The binder covers a mixed surface on the SOUL heme-binding protein from Otomorpha: one face of a helix, the neighbouring loops and parts of a few strands. The binder is a nanobody, numbered sequentially along its chain rather than by an antibody convention. All structures and binding outcomes here are computed predictions, with no experimental measurement behind them.

Target sequence: MLKALGQVLFTGLQVPKYTTAESKGKDYEIRTYEAATWVSVTLKGTQGDAVMKEGFGKLFKYIQGENDKKVKVDMTAPVTCRIEPGAGPASESSFTVSFFIPQEHQADPPTPSSPGAGH

Starting nanobody: EVQLQESGGGLVQAGGSLRLSCAASGSSFSLLILGWYRQAPGKQREVVAVILPGGGAEYVDSVKGRFTISRDNAKNTVYLQMNSLKPEDTAVYYCNVLRGLGTRLPEWGKGTLVTVSS

Backbone model:
Amino acid sequence: MLKALGQVLFTGLQVPKYTTAESKGKDYEIRTYEAATWVSVTLKGTQGDAVMKEGFGKLFKYIQGENDKKVKVDMTAPVTCRIEPGAGPASESSFTVSFFIPQEHQADPPTPSSPGAGH
Amino acid sequence: EVQLQESGGGLVQAGGSLRLSCAASGSSFSLLILGWYRQAPGKQREVVAVILPGGGAEYVDSVKGRFTISRDNAKNTVYLQMNSLKPEDTAVYYCNVLRGLGTRLPEWGKGTLVTVSS
């Protein structure tokens, strides 16, 4: 039972509940996550590594206490990045970096202090 | 499937240094976000440092300036250089993946014990 559920208390980082909608061998899988609150930051840019570093940094500060409650929030997995391309090849893309908010904070998640971050 | 194995722990005097290693098996190591975590006796596991694919790093305040996370993509290995060690750094240290591509996230390994004597 514990292995089948993948509970963070015994096996790994806390992971949001999901079902596998499609798996194509070892190449990839498509997951459907249950409705839950994530903390996100959206940034625009053309250099994915730089944007990811900035976005991740803001969320990392949030979980270390840069939030309205001044509390530490446990790190979870996965970290997601949604990319919405801009119009045309030279346009900036919009990058939304997100952390899953662990279950113990889902009912009343802390509010980020950083600009552009939210849940 | 990515599998991770920690090593390099040991007993060290306060003020000393250790370097931990986390060897990864599997493909696409260079695309992973990797982190070091620790769990002291009677405490919850906490994040210590995280490294992004591009080499950017984040640290908790208690280790900034003393610990350095790095990665060697040719060796599929993440390191944690721990300097100026304090007794409160005593813990089992673990590595894990925060984002993997096309694979299941690994379970926690056995970790590597670091004991800092005063």

At the start, the nanobody's CDR2 lies against target K53, F56, G57 and F60 on the helix. CDR3 reaches target M75, A77 and V79 in a loop, while framework Y37 and W108 meet target L13. Each step makes one or more swaps in the best design so far.

Relative to the starting design, G54→L weakens the predicted interaction. This CDR2 glycine only brushes target D49, and with leucine the model finds no reliable binding arrangement. The loop may need glycine's flexibility or small size, though the contacts do not settle this. Glycine stays.

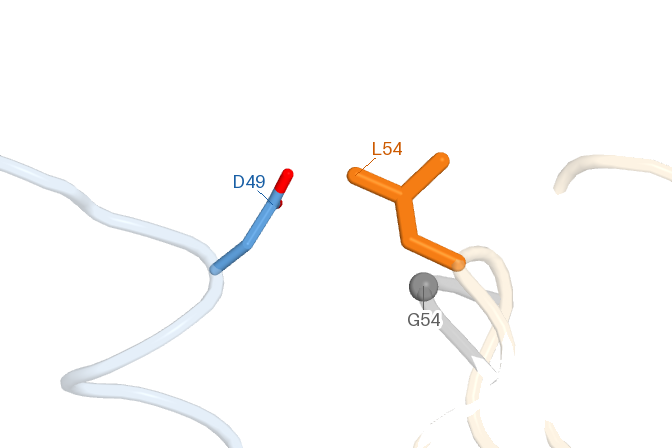
G54→L near target D49, with the old side chain gray, the new one orange and the target blue. In every panel, a dashed line is a polar contact in that particular model; the text goes by what most predictions agree on, which may be fewer bonds.

With L98→N + R99→G in CDR3, the target is predicted to be engaged better. Position 98 gives up leucine's nonpolar contacts with target M75 and V79 but keeps its backbone hydrogen bond to V79. Position 99 is marginal to the interface before and after. The contacts show no obvious gain, and this step cannot divide the credit. Both swaps carry forward.

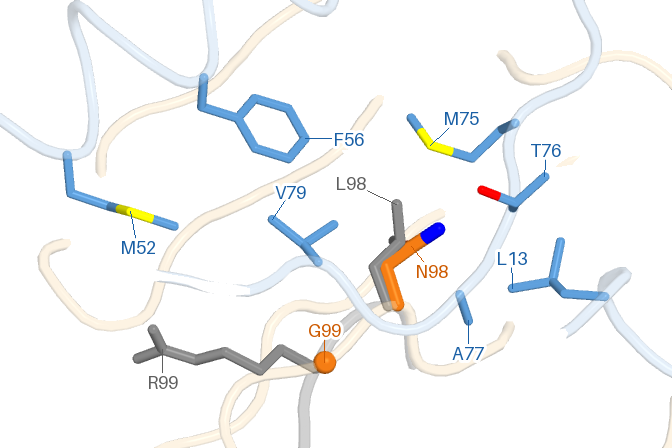
L98→N + R99→G with target M52, M75, A77 and V79.

Introducing V50→Y + G102→S is expected to lower binding sharply. In CDR2, valine touches target F56, while tyrosine also reaches F60 and hydrogen-bonds to the G57 backbone. CDR3 position 102 stays peripheral. However, binder E58 loses target F56, and binder N98 loses its bond to V79. The large ring may displace its neighbours, although the serine could also contribute. Neither swap is kept.

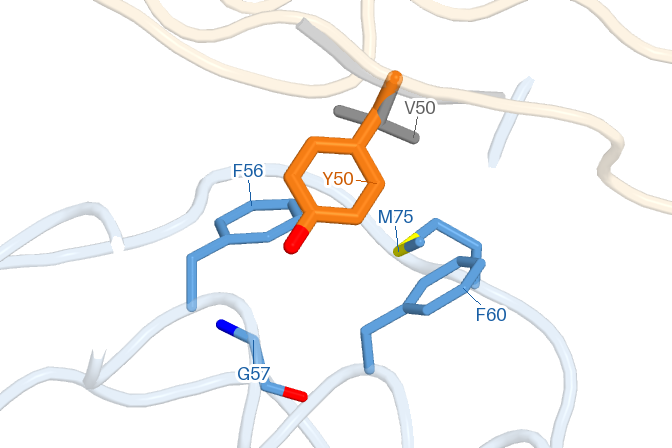
V50→Y with target F56, G57, F60 and M75.

For N98→F + G102→S, the prediction is greatly weakened binding. Phenylalanine trades the backbone bond to target V79 for contacts with F56, F60 and M75, and the serine finds no steady partner. The nanobody shifts, and its Y37 and W108 lose target L13. New hydrophobic contact seems to come at the expense of an existing patch, and the pair is dropped.

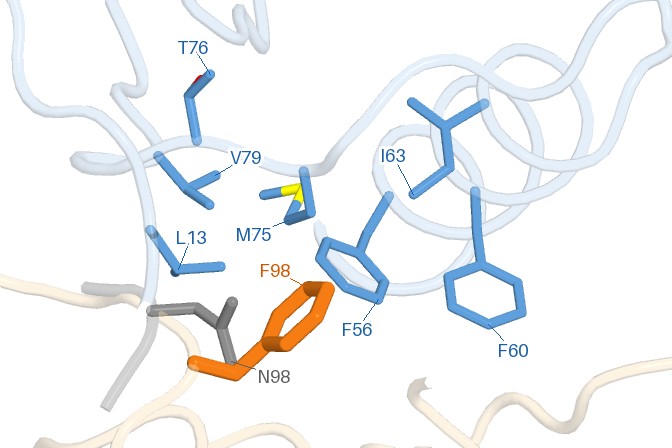
N98→F with target F56, F60, M75 and V79.

The E58→F variant is predicted to bind tighter than the best design so far. This CDR2 glutamate forms a salt bridge with target K53 and lies against F56, G57 and F60. Phenylalanine gives up the charge pairing but covers the same residues, and a nonpolar side chain plausibly suits this aromatic helix face better.

CDR3 also resettles. Binder N98 loses its bond to target V79 and now touches L13 and A77, with a hydrogen bond to the T76 backbone. Binder R104 gains a backbone hydrogen bond to target R31, and binder P106 gains L13. F58 carries forward.

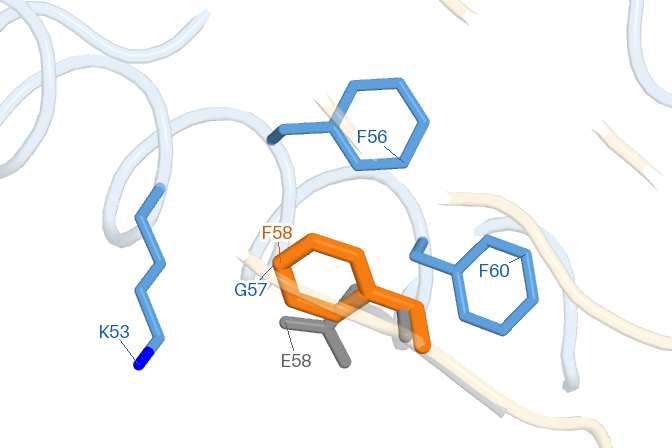
E58→F with target K53, F56, G57 and F60.

Relative to this new best design, R104→P + P106→N in CDR3 weakens the modelled interaction. Arginine supplies a salt bridge to target E29 and hydrogen bonds to G25 and R31. These disappear as the nanobody shifts and the new proline takes over P106's place against target L13, V15 and A77. N106 makes a backbone bond to target G12, which apparently does not make up for the lost polar network. Both are discarded.

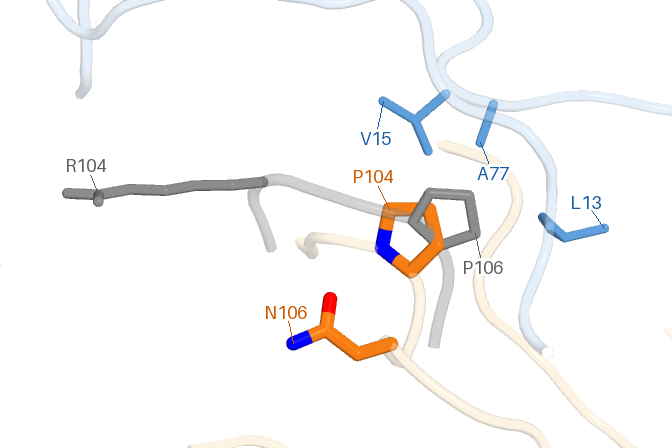
R104→P + P106→N with target L13, V15 and A77, the old binder laid onto the new pose.

With F58→Y + P106→L, predicted engagement is worse. Tyrosine keeps target F56, G57 and F60 and hydrogen-bonds to the K53 backbone. Leucine, however, leaves proline's patch on target L13, V15 and A77 and only grazes G12, while binder R104 loses its bond to R31. Losing the proline is the likelier cause, though it is not isolated. The pair is set aside.

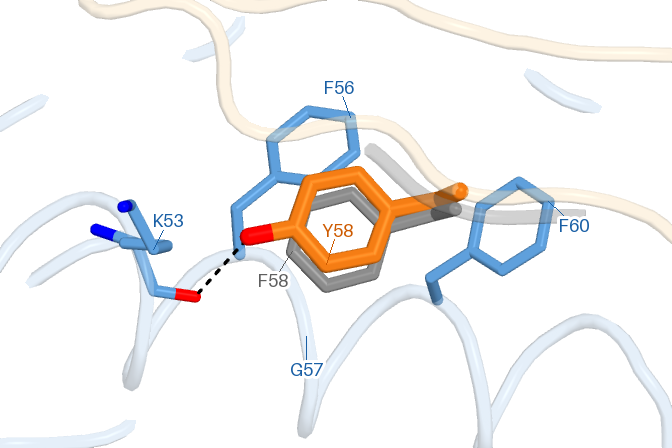
F58→Y with target K53, F56, G57 and F60.

Introducing Y59→M + L105→E should leave predicted binding about intact. CDR2 position 59 only skims target F60 with either residue. In CDR3, glutamate exchanges leucine's contacts with target V15 and Y18 for a hydrogen bond to Y18 and a salt bridge to R31. This looks like an even trade, and the design stays as it is.

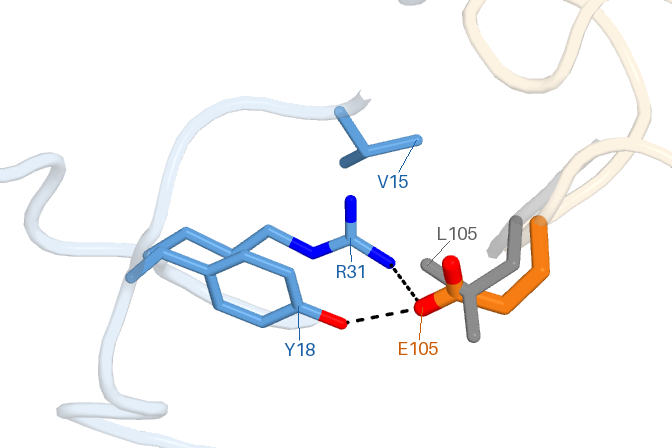
L105→E with target V15, Y18 and R31.

For V50→P, the computed binding is essentially unchanged. Proline keeps valine's contact with target F56 and adds F60. Both residues are compact and nonpolar, which seems sufficient here. Valine is retained.

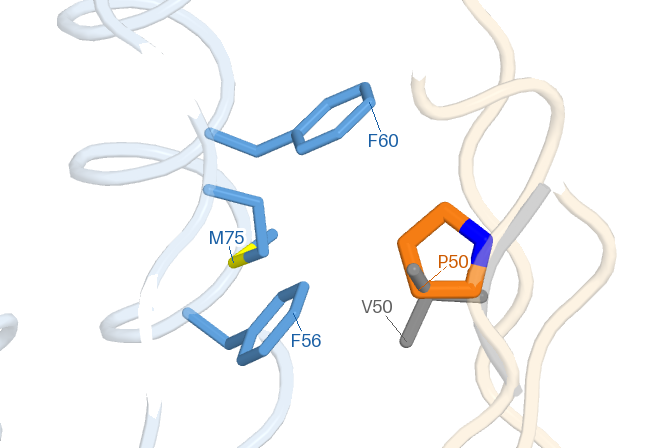
V50→P with target F56, F60 and M75.

The N96→T variant is predicted to bind more weakly than the best design so far. This asparagine at the base of CDR3 lightly touches target L13, and threonine has no steady contact. Yet the nanobody shifts, and its R104 loses the bond to target R31. N96 may support the loop's shape, and it stays.

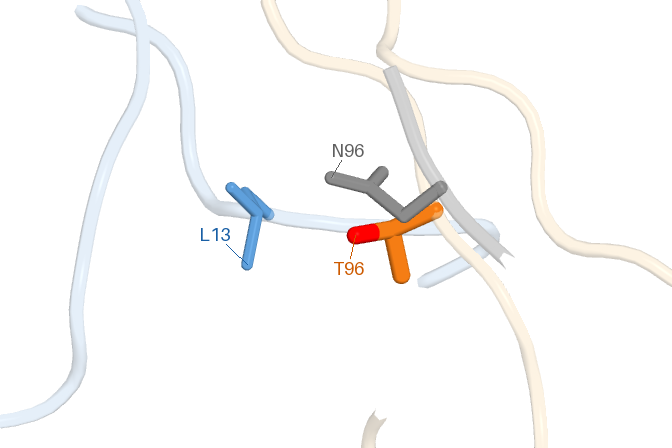
N96→T beside target L13.

Relative to the best design so far, F58→V makes the predicted interaction neither stronger nor weaker. Valine loses target K53 and G57 but holds F56 and F60, while binder R104 adds contact with E29. This suggests that nonpolar cover of the target's rings matters more than having a ring at 58. Phenylalanine remains.

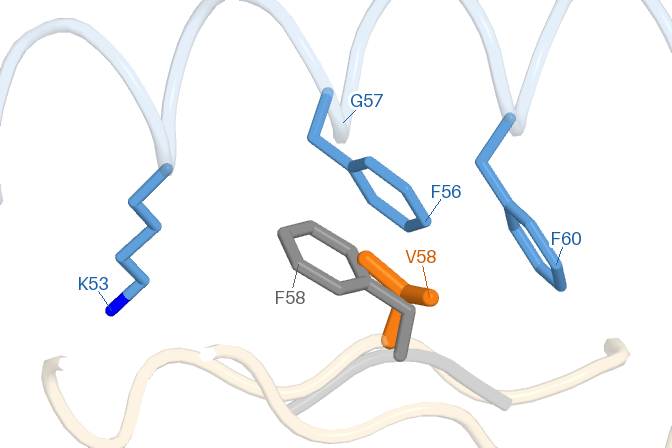
F58→V with target K53, F56, G57 and F60.

With L105→E alone, the target is engaged about as well, according to the prediction. Again, nonpolar contact with target V15 and Y18 gives way to a hydrogen bond with Y18 and a salt bridge with R31. The cost of removing water from charged groups may offset these bonds. Leucine stays.

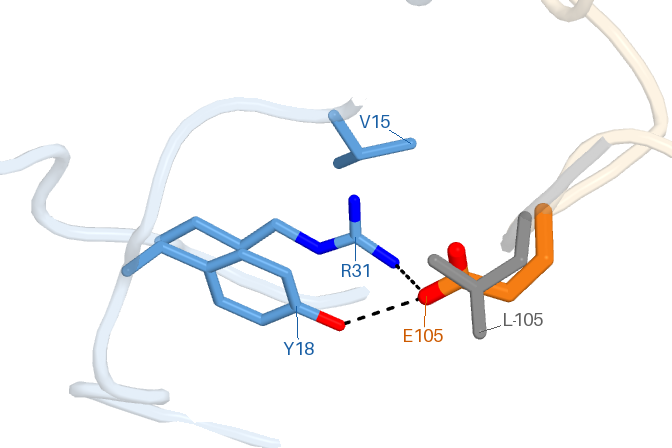
L105→E with target V15, Y18 and R31.

Introducing N98→L is expected to lower binding. The original leucine recovers target M75 and the backbone bond to V79, but gives up asparagine's contacts with L13, T76 and A77. Binder R104 also loses its bond to target R31, and binder P106 loses L13. This single swap shows that the present design favors asparagine, perhaps because it positions the rest of CDR3. N98 is kept.

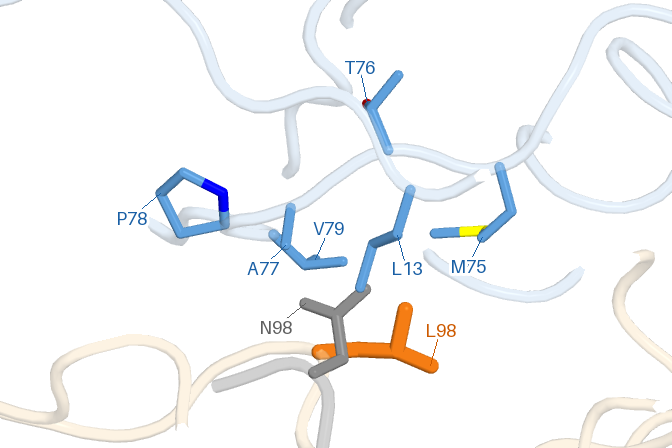
N98→L with target L13, M75, T76, A77 and V79.

For Y59→I + N98→V, the prediction is a large loss of binding. Position 59 remains marginal beside target F60. Valine meets target M75 but cannot make asparagine's side-chain bond to T76. Binder P106 lets go of target L13 and V15, and R104 loses its bond to R31. The resemblance to the leucine result points toward position 98, without clearing the isoleucine. Neither is adopted.

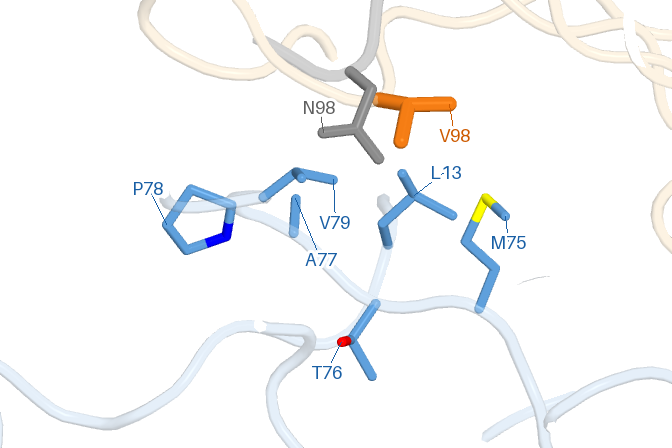
N98→V with target L13, M75, T76 and A77.

The Y59→R + N98→G variant binds more weakly in the model. Arginine, like tyrosine, hardly reaches target F60. Glycine loses the bond to target T76 and only skims L13, A77, P78 and V79. Avoiding bulk at 98 is apparently not enough, though the arginine may play a part. Both are dropped.

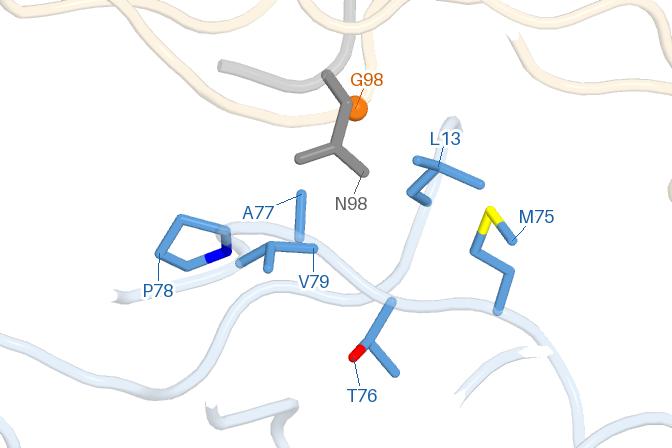
N98→G with target L13, T76, A77, P78 and V79.

Relative to the best design so far, N98→L + R104→P makes the predicted interaction far weaker. Leucine again turns to target M75 and V79, and proline forfeits arginine's bonds to G25, E29 and R31. The nanobody shifts, and its P106 loses target L13, V15 and A77. The drop exceeds that with leucine alone, suggesting that R104 matters in its own right. The pair is not kept.

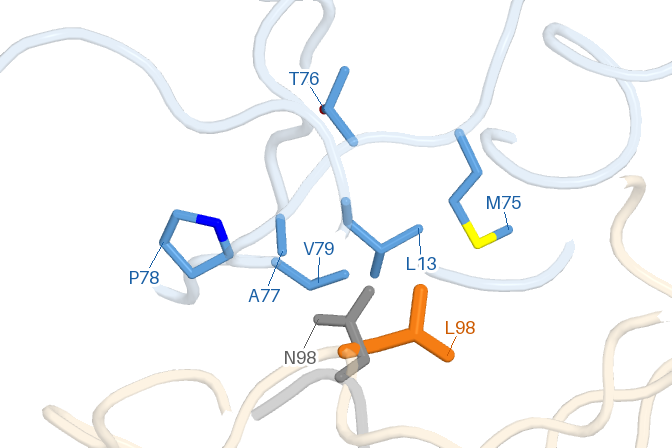
N98→L with target L13, M75, T76, A77 and V79.

The best design overall carries E58→F + L98→N + R99→G. It is predicted to bind far better than the start, and its interface is modelled with confidence.

Final nanobody: EVQLQESGGGLVQAGGSLRLSCAASGSSFSLLILGWYRQAPGKQREVVAVILPGGGAFYVDSVKGRFTISRDNAKNTVYLQMNSLKPEDTAVYYCNVNGGLGTRLPEWGKGTLVTVSS

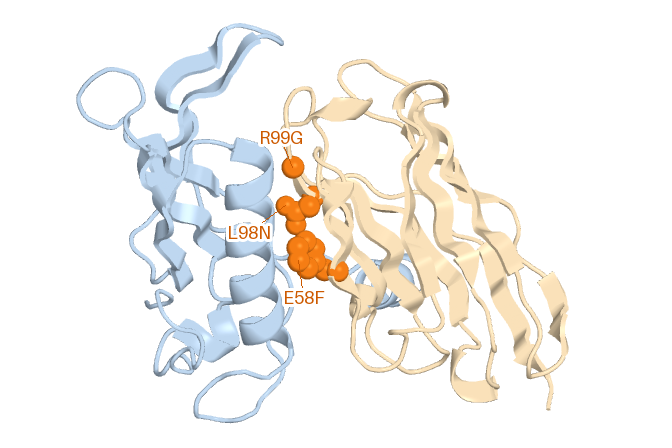
The final complex, target pale blue and binder pale orange, with side chains that differ from the start as orange spheres.

On this target, the predictions favor nonpolar cover of the helix face at F56 and F60. Phenylalanine or valine serves at binder position 58, and compact valine or proline at 50, alongside binder V47 and L52. In CDR3 they favor asparagine at 98, bonded to the target T76 backbone, and arginine at 104, paired with target E29. Target L13 is held by binder P106 and framework Y37 and W108. Position 105 accepts either leucine or glutamate.

The predictions argue against leucine at 54, threonine at 96 and hydrophobic residues at 98. Tyrosine at 50, serine at 102 and replacements of R104 or P106 also fare poorly, though only as parts of paired swaps. Above all, the predictions disfavor gaining a local contact at the cost of CDR3's hold on the target.